Tuning a nanobody against a Streptomyces anti-sigma factor antagonist

The target is an anti-sigma factor antagonist from Streptomyces sp. col6. The site is a mostly helical surface that mixes hydrophobic and polar side chains, and the binder is a nanobody.

Target sequence: MSPLKITPDETPAGPALQVIGELDYASSAALSLRTEALRLSPGQRLVVDLSGVEFCDSTGITALLAARQHAQAAGATMVLDAVPTHLIRIFTLTGLDQVFTFRPGDLA

Starting nanobody: QVQLVESGGGLVQAGGSLRLSCAASRRLSITDAMAWFRQAPGKEREFVAKILWNFGPTTYGDSVKGRFTISRDKGKNTVYLQMDSLKPEDTAVYYCAAGSIFDSIDNEENVDYWGQGTQVTVSS

Backbone model:
């Protein structure tokens, strides 16, 4: 039962967000607001670090899908990093492993 | 509320092809999945194929894999089932189905909306 914390960072390829805690119906709006405020340029990469995500439900995954769509609309690419095993399993069962872009080695 | 309207059913000879269409009454969203099921006389309803509406990934039942192709046209709000190399055992009423990408709608109990069905008959 961890509140959601989003820590922004900058990389040479573009912005990054570290997401920590529970990404669910109560907290997904915070992710959506943060991603909508990002300034993304064509060719940039938005890295979303999920190493700290303890729980994620369908509303949390929908917020990740919306963030991906936001990056694409700006001509950028969203990449998921350090995805926990429990989320990899959900992505595989839903087919979303074929939708999201991952850092090399994050998906078996 | 979503209404699903199937079309394209009919009589075809074994080895032939047929394309089914299913139009949705309103715009489908990024969280929607669409599927086809079929039911032969005296048999349980069987999963045929599903597609993640917005994103494209597909799944097929074992009995149709390699012969049937599910697709969609987002502009027409329509899902299709291309059926090739048809066999008499493909004879059934084919149903369009809709539900959430987060539910396993290859299980009919998780389907939110059903079409009325369209008959496909494959003669030997």
């Amino acid at each position: 039962m961890s509140p959601l914390k989003i820590t922004p960072d900058e990389t040479p390829a573009g912005p990054a967000l570290q997401v920590i805690g529970e990404l669910d119906y109560a907290s997904s709006a915070a992710l959506s607001l943060r991603t909508e405020a990002l300034r993304l340029s064509p060719g940039q990469r938005l890295v979303v670090d999920l190493s700290g995500v303890e729980f994620c439900d369908s509303t949390g995954i929908t917020a990740l899908l919306a963030a991906r769509q936001h990056a694409q609309a700006a001509g950028a690419t969203m990449v998921l990093d350090a995805v926990p095993t429990h989320l990899i399993r959900i992505f595989t069962l839903t087919g979303l492993d074929q939708v999201f872009t991952f850092r090399p080695g994050d998906l078996a | 509320q979503v209404q699903l309207v199937e079309s394209g059913g009919g009589l075809v000879q074994a080895g032939g092809s047929l394309r089914l269409s299913c139009a949705a009454s309103r715009r489908l969203s990024i969280t929607d999945a669409m599927a086809w099921f079929r039911q032969a006389p005296g048999k349980e309803r069987e999963f045929v194929a599903k597609i993640l509406w917005n994103f494209g990934p597909t799944t097929y039942g074992d009995s149709v894999k390699g012969r049937f192709t599910i697709s969609r046209d987002k502009g027409k709000n329509t899902v299709y089932l291309q059926m090739d190399s048809l066999k008499p055992e493909d004879t059934a009423v084919y149903y369009c189905a809709a539900g959430s990408i987060f539910d396993s709608i290859d299980n009919e109990e998780n389907v939110d909306y059903w079409g009325q069905g369209t008959q496909v008959t494959v003669s030997s």

The site includes target S58, I61, T62, L65, A66, R68, Q69 and Q72, along with L93, T94, G95, L96, Q98 and V99. Numbering is sequential along each chain, with no antibody scheme applied. All structures and binding effects here are computed, not measured, and may be mistaken. Each variant changes the best nanobody so far, called the reference, and is compared with it.

1. Binder F102, in the CDR3 loop, rests against target S58 and I61. If we introduce F102->Y, what happens to binding? Predicted binding decreases, and the starting design remains the reference. The variant has no reliable placement on the target. Tyrosine adds only a hydroxyl, so that polar group may be crowded or buried without a partner.

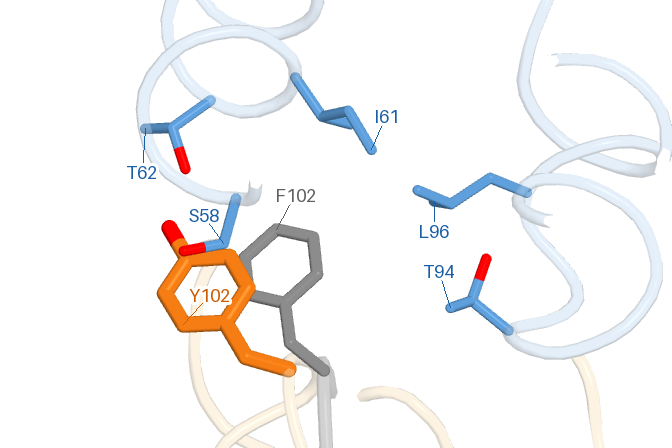
F102->Y overlaid on the reference pose near target S58, I61 and T62, with the old side chain gray, the new one orange and target residues blue. Here and below, any dashes link polar atoms that lie close in one sampled model; the description keeps to bonds found in a majority of the models.

2. Next door, binder I101 contacts target L96. Would I101->P be expected to raise or lower binding relative to the reference? Lower it, most likely, so isoleucine stays. No dependable bound structure emerges. Proline has less hydrophobic reach and restricts the backbone, and either effect could disturb the fit.

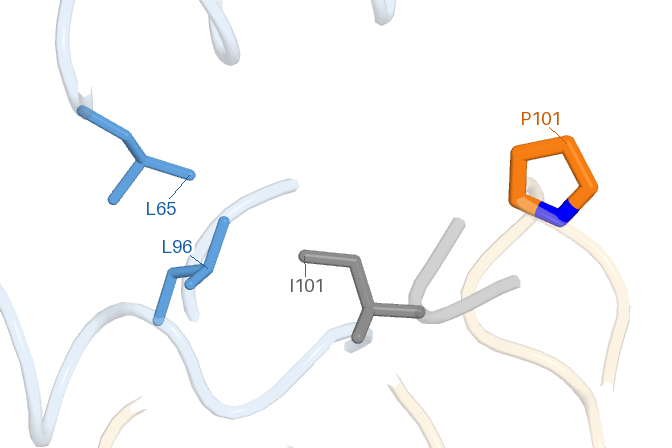
I101->P overlaid on the reference pose, beside target L65 and L96.

3. Binder S104, also in CDR3, makes no lasting contact with the target. How does S104->Q alter recognition? Recognition is predicted to improve, and this variant becomes the reference. The glutamine just grazes target L93. Its greater length probably brings a polar group within reach of a surface that serine misses.

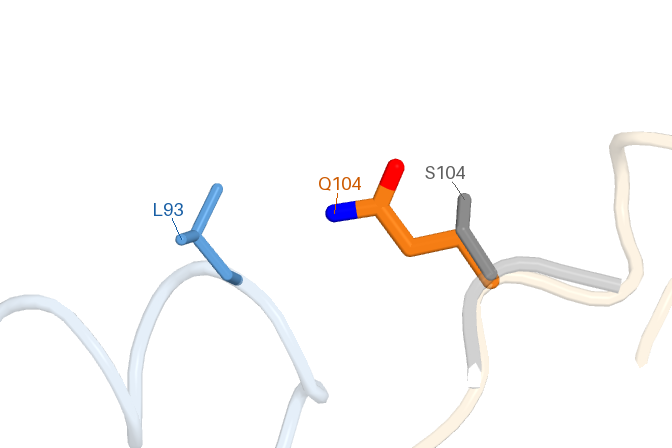
S104->Q beside target L93.

4. Binder T31 in CDR1 sits against target T62, while binder L52 in CDR2 brushes target T94, G95, L96 and V99. Where does a variant with T31->D and L52->F stand? Far behind the reference in predicted binding, and neither change is kept. Its position on the target is uncertain. Burying aspartate's charge could be costly, or the phenylalanine could be too bulky, but the effects cannot be separated.

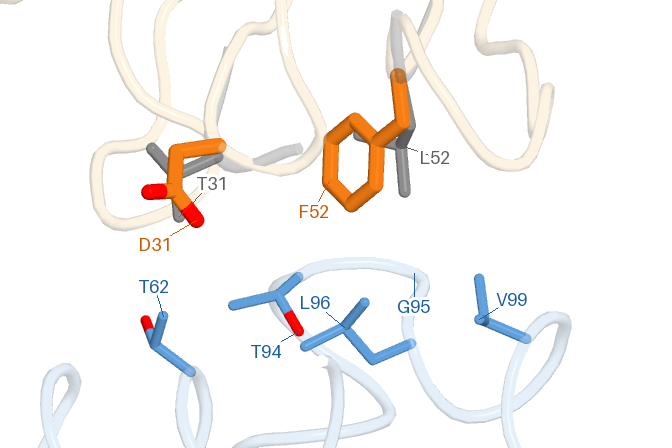
T31->D and L52->F overlaid on the reference pose, near target T62, T94, G95, L96 and V99.

5. Binder L52 skims the patch around target G95, and binder N54 lightly touches target Q69. Suppose we introduce L52->R and N54->S: what happens to binding? Predicted binding decreases sharply, and the reference stands. No convincing complex forms in the model. A long, charged arginine may suit this largely nonpolar patch poorly, though the shorter serine could also contribute.

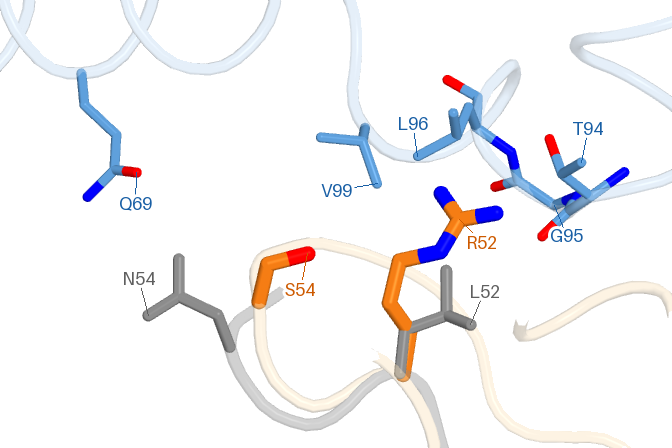
L52->R and N54->S overlaid on the reference pose, near target Q69, G95, L96 and V99.

6. Binder N54 only grazes target Q69, while its CDR2 neighbour F55 lies against target L65 and V99. Would N54->F with F55->W be expected to raise or lower binding? Raise it, most likely, and both changes enter the reference. Binder F54 now presses against target Q69, and binder W55 keeps target L65 and V99 while reaching R68. The larger side chains probably cover more surface, since even glutamine and arginine offer carbon stems and flat ends for a ring to lie on. This variant alone cannot divide the credit.

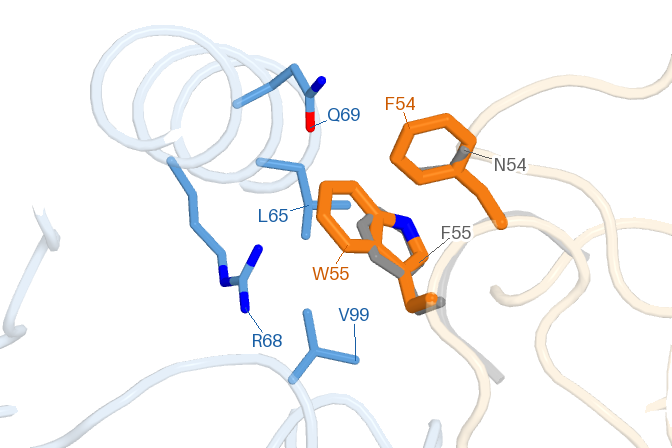
N54->F and F55->W with target L65, R68, Q69 and V99.

7. Binder F54 now leans on target Q69. How does F54->S alter the way the nanobody recognises the target? Modelled recognition worsens greatly, so phenylalanine is retained. The variant cannot be placed with confidence. Serine could in principle hydrogen-bond to glutamine, but the result suggests that broad surface contact is worth more here.

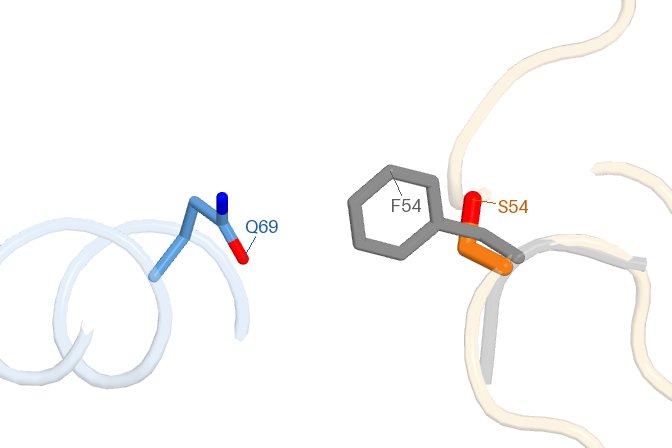
F54->S overlaid on the reference pose, beside target Q69.

8. Binder W55 spans target L65, R68 and V99. Where does the W55->L variant stand in terms of binding? Far behind the reference, by prediction, and it is set aside. Leucine still meets target L65 and V99 but loses R68. Hydrophobic character alone seems insufficient, and tryptophan's breadth probably lets it bridge the patch.

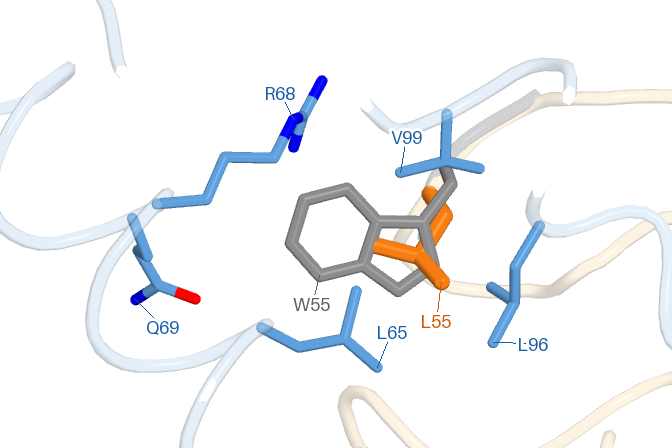
W55->L among target L65, R68, Q69, L96 and V99.

9. Binder I30 in CDR1 makes glancing contact with target L65, and binder F102 sits on target S58 and I61. What happens to binding with I30->A and F102->W? It is predicted to fall steeply, and both changes are dropped. There is no trustworthy pose to inspect. Alanine may give up useful hydrophobic surface, and tryptophan may overfill the space that phenylalanine occupies. Either could account for the loss.

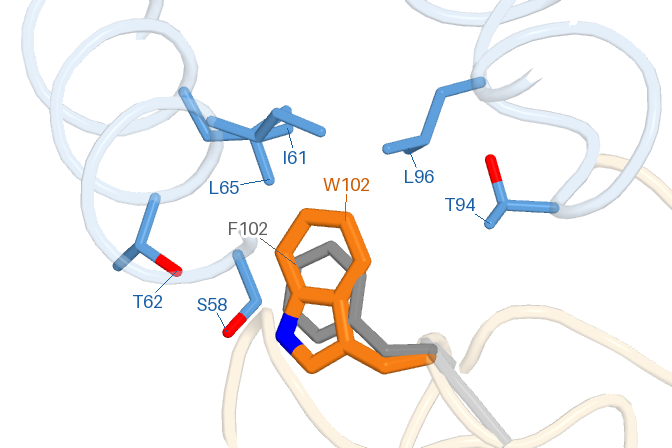
F102->W overlaid on the reference pose, near target S58, I61, T62 and L65.

10. Binder D112, in CDR3, has no persistent contact with the target. Would D112->A be expected to raise or lower binding? Raise it, most likely, and the variant becomes the reference. Alanine makes no steady contact either, but elsewhere binder I30 gains contact with target A66, and binder W55 with target Q69. No direct contact at the changed position explains this. Removing the charge may shift the loop or the way the nanobody sits.

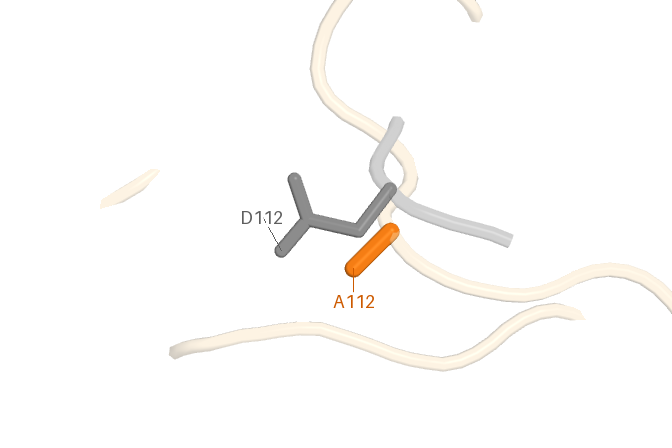
D112->A, with no target residue close enough to be drawn.

11. Binder P57 in CDR2 nestles against target Q98 and V99, and binder I101 meets target L96. How do P57->A and I101->V together alter recognition? Predicted recognition worsens greatly, leaving the reference as it is. The bound arrangement is unresolved. Both changes trim nonpolar surface, and losing proline may also loosen CDR2, but neither can be singled out.

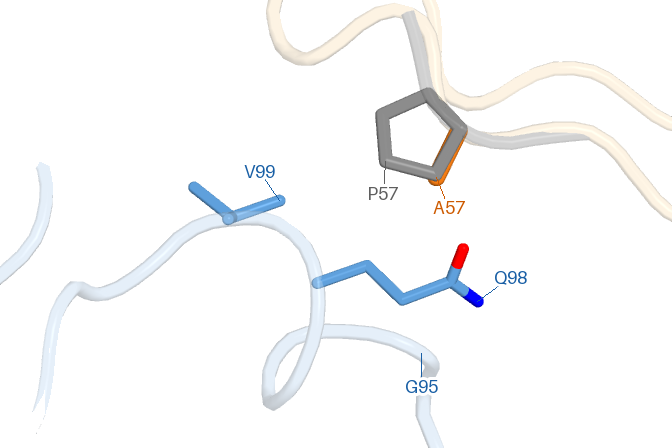
P57->A overlaid on the reference pose, near target G95, Q98 and V99.

12. In the current reference, binder W55 covers target L65, R68, Q69 and V99, and binder Q104 hydrogen-bonds to the backbone of target L93. Where does a variant with W55->L and Q104->S stand? Far behind in computed binding, so neither change is carried forward. Its contacts cannot be read reliably. The loss agrees with the earlier single changes, since leucine probably covers too little and serine is probably too short for that hydrogen bond.

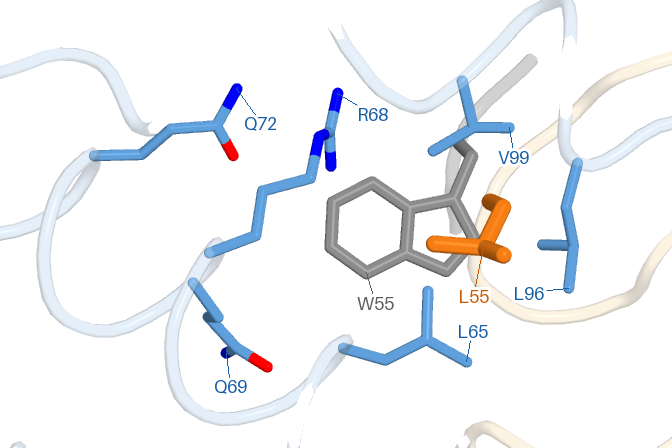
W55->L with target L65, R68, Q69, Q72, L96 and V99.

13. Binder F54 lies against target Q69. If we introduce F54->L, what happens to binding? Predicted binding decreases sharply, and the reference holds. Leucine only brushes target Q69, and binder W55 loses its own contact with that residue. With serine also faring badly, this position appears to favor a flat ring, which may help seat the neighbouring tryptophan.

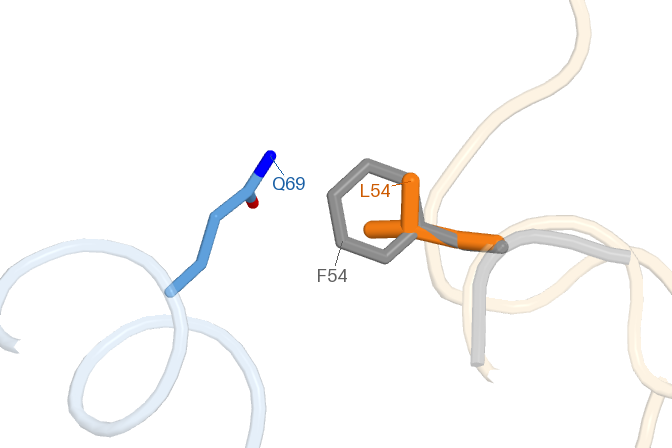
F54->L beside target Q69.

14. Binder I101 rests on target L96. Would I101->L be expected to raise or lower binding? Neither; it would likely leave binding about the same, and the reference keeps isoleucine. Leucine maintains the contact with target L96. The position seems to accept different branching when size and hydrophobic character are preserved.

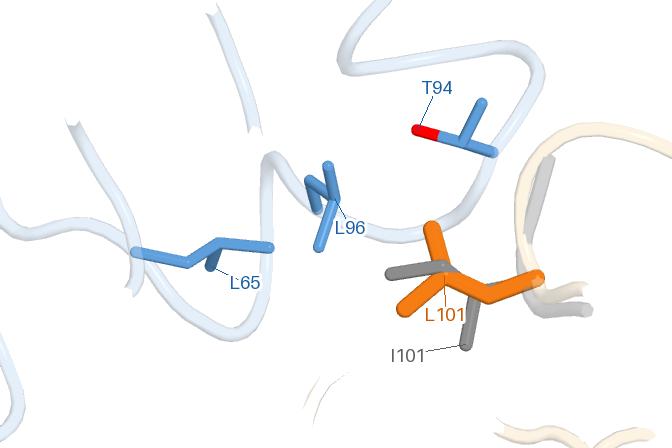
I101->L near target L65, T94 and L96.

15. The ring of binder P57 contacts target Q98 and V99. How does P57->G alter recognition? Recognition is predicted to worsen greatly, so proline stays. Glycine keeps only a faint touch on target Q98. Further away, binder I30 loses target L65 and A66, and binder W55 loses target Q69. These distant losses suggest that proline helps position the wider interface, perhaps by stiffening CDR2.

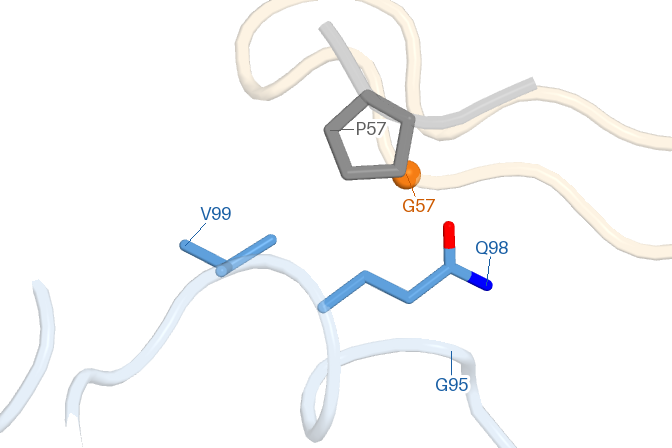
P57->G near target G95, Q98 and V99.

16. Binder F54 meets target Q69, and binder F102 meets target S58 and I61. Where does a variant with F54->L and F102->L stand? Far behind the reference in predicted binding, and it is discarded. The model finds no secure placement. Because F54->L is already very costly alone, this result says little about leucine at binder position 102.

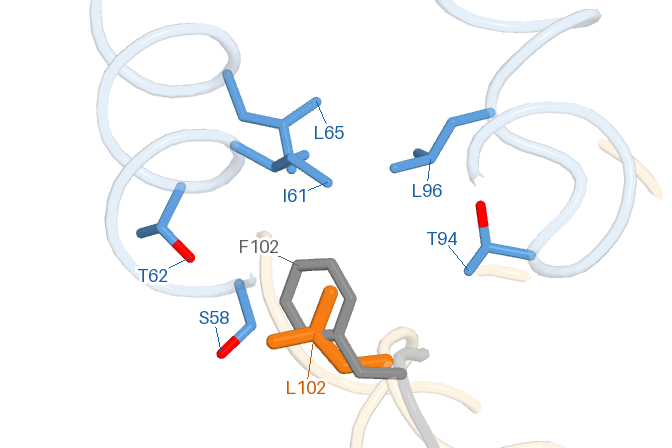
F102->L overlaid on the reference pose, near target S58, I61, T62 and L96.

17. Binder F102 still sits against target S58 and I61, in a reference that has changed elsewhere since the start. What happens to binding if we introduce F102->Y now? Predicted binding decreases sharply, and phenylalanine remains. Once again no reliable pose appears. A loss in both backgrounds strengthens the inference that this spot accommodates a hydroxyl poorly.

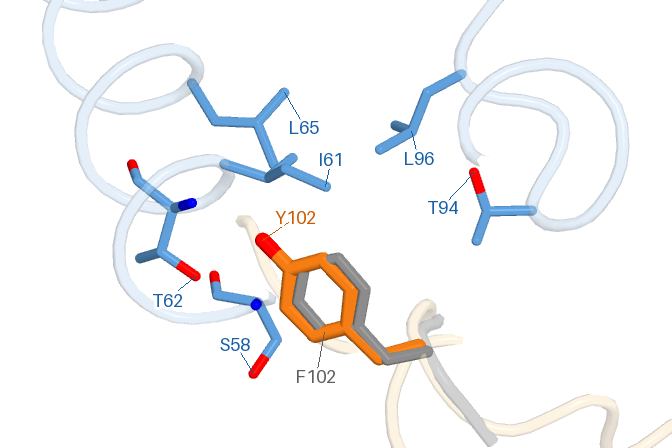
F102->Y overlaid on the reference pose, among target S58, I61, T62, L65, T94 and L96.

18. Binder P57 is tucked against target Q98 and V99. Would P57->I be expected to raise or lower binding? Lower it, most likely, and by a wide margin, so the reference is unchanged. How the variant would sit is unclear. Isoleucine offers ample nonpolar surface, so proline's compact shape or backbone constraint is probably what matters, consistent with the glycine and alanine variants.

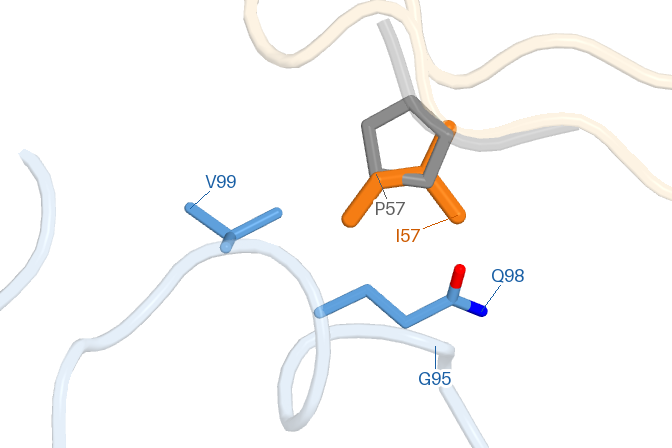
P57->I overlaid on the reference pose, near target G95, Q98 and V99.

The best design overall carries N54->F, F55->W, S104->Q and D112->A. Its predicted binding is far better than that of the starting nanobody, and its interface is modelled with moderate confidence.

Final nanobody: QVQLVESGGGLVQAGGSLRLSCAASRRLSITDAMAWFRQAPGKEREFVAKILWFWGPTTYGDSVKGRFTISRDKGKNTVYLQMDSLKPEDTAVYYCAAGSIFDQIDNEENVAYWGQGTQVTVSS

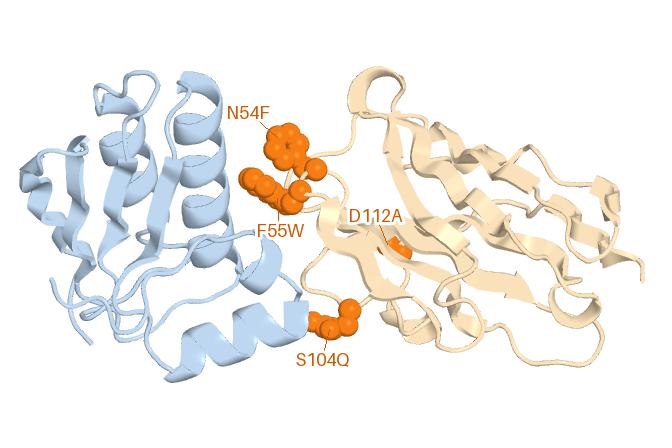
The whole final complex, with the target pale blue, the binder pale orange and the side chains that differ from the start as orange spheres.

The predictions favor a binder that lays aromatic rings across this helical surface. In CDR2, that means phenylalanine at 54 against target Q69, tryptophan at 55 across target L65, R68, Q69 and V99, and proline at 57 against target Q98 and V99. In CDR3, they favor isoleucine or leucine at 101 on target L96, phenylalanine at 102 on target S58 and I61, and glutamine at 104 reaching the backbone of target L93. Alanine is preferred to aspartate at binder position 112, although neither makes steady contact.

Binder I30 on target L65 and A66, binder T31 on target T62, and binder L52 on target G95 complete the interface. These positions change only in paired variants, so their individual needs remain uncertain, though nothing here supports shrinking 30 or adding charge or bulk at 31 and 52. The predictions argue most clearly against replacing the binder's rings at 54 and 55 with smaller side chains, removing proline from 57, placing proline at 101, and adding a hydroxyl to the ring at 102.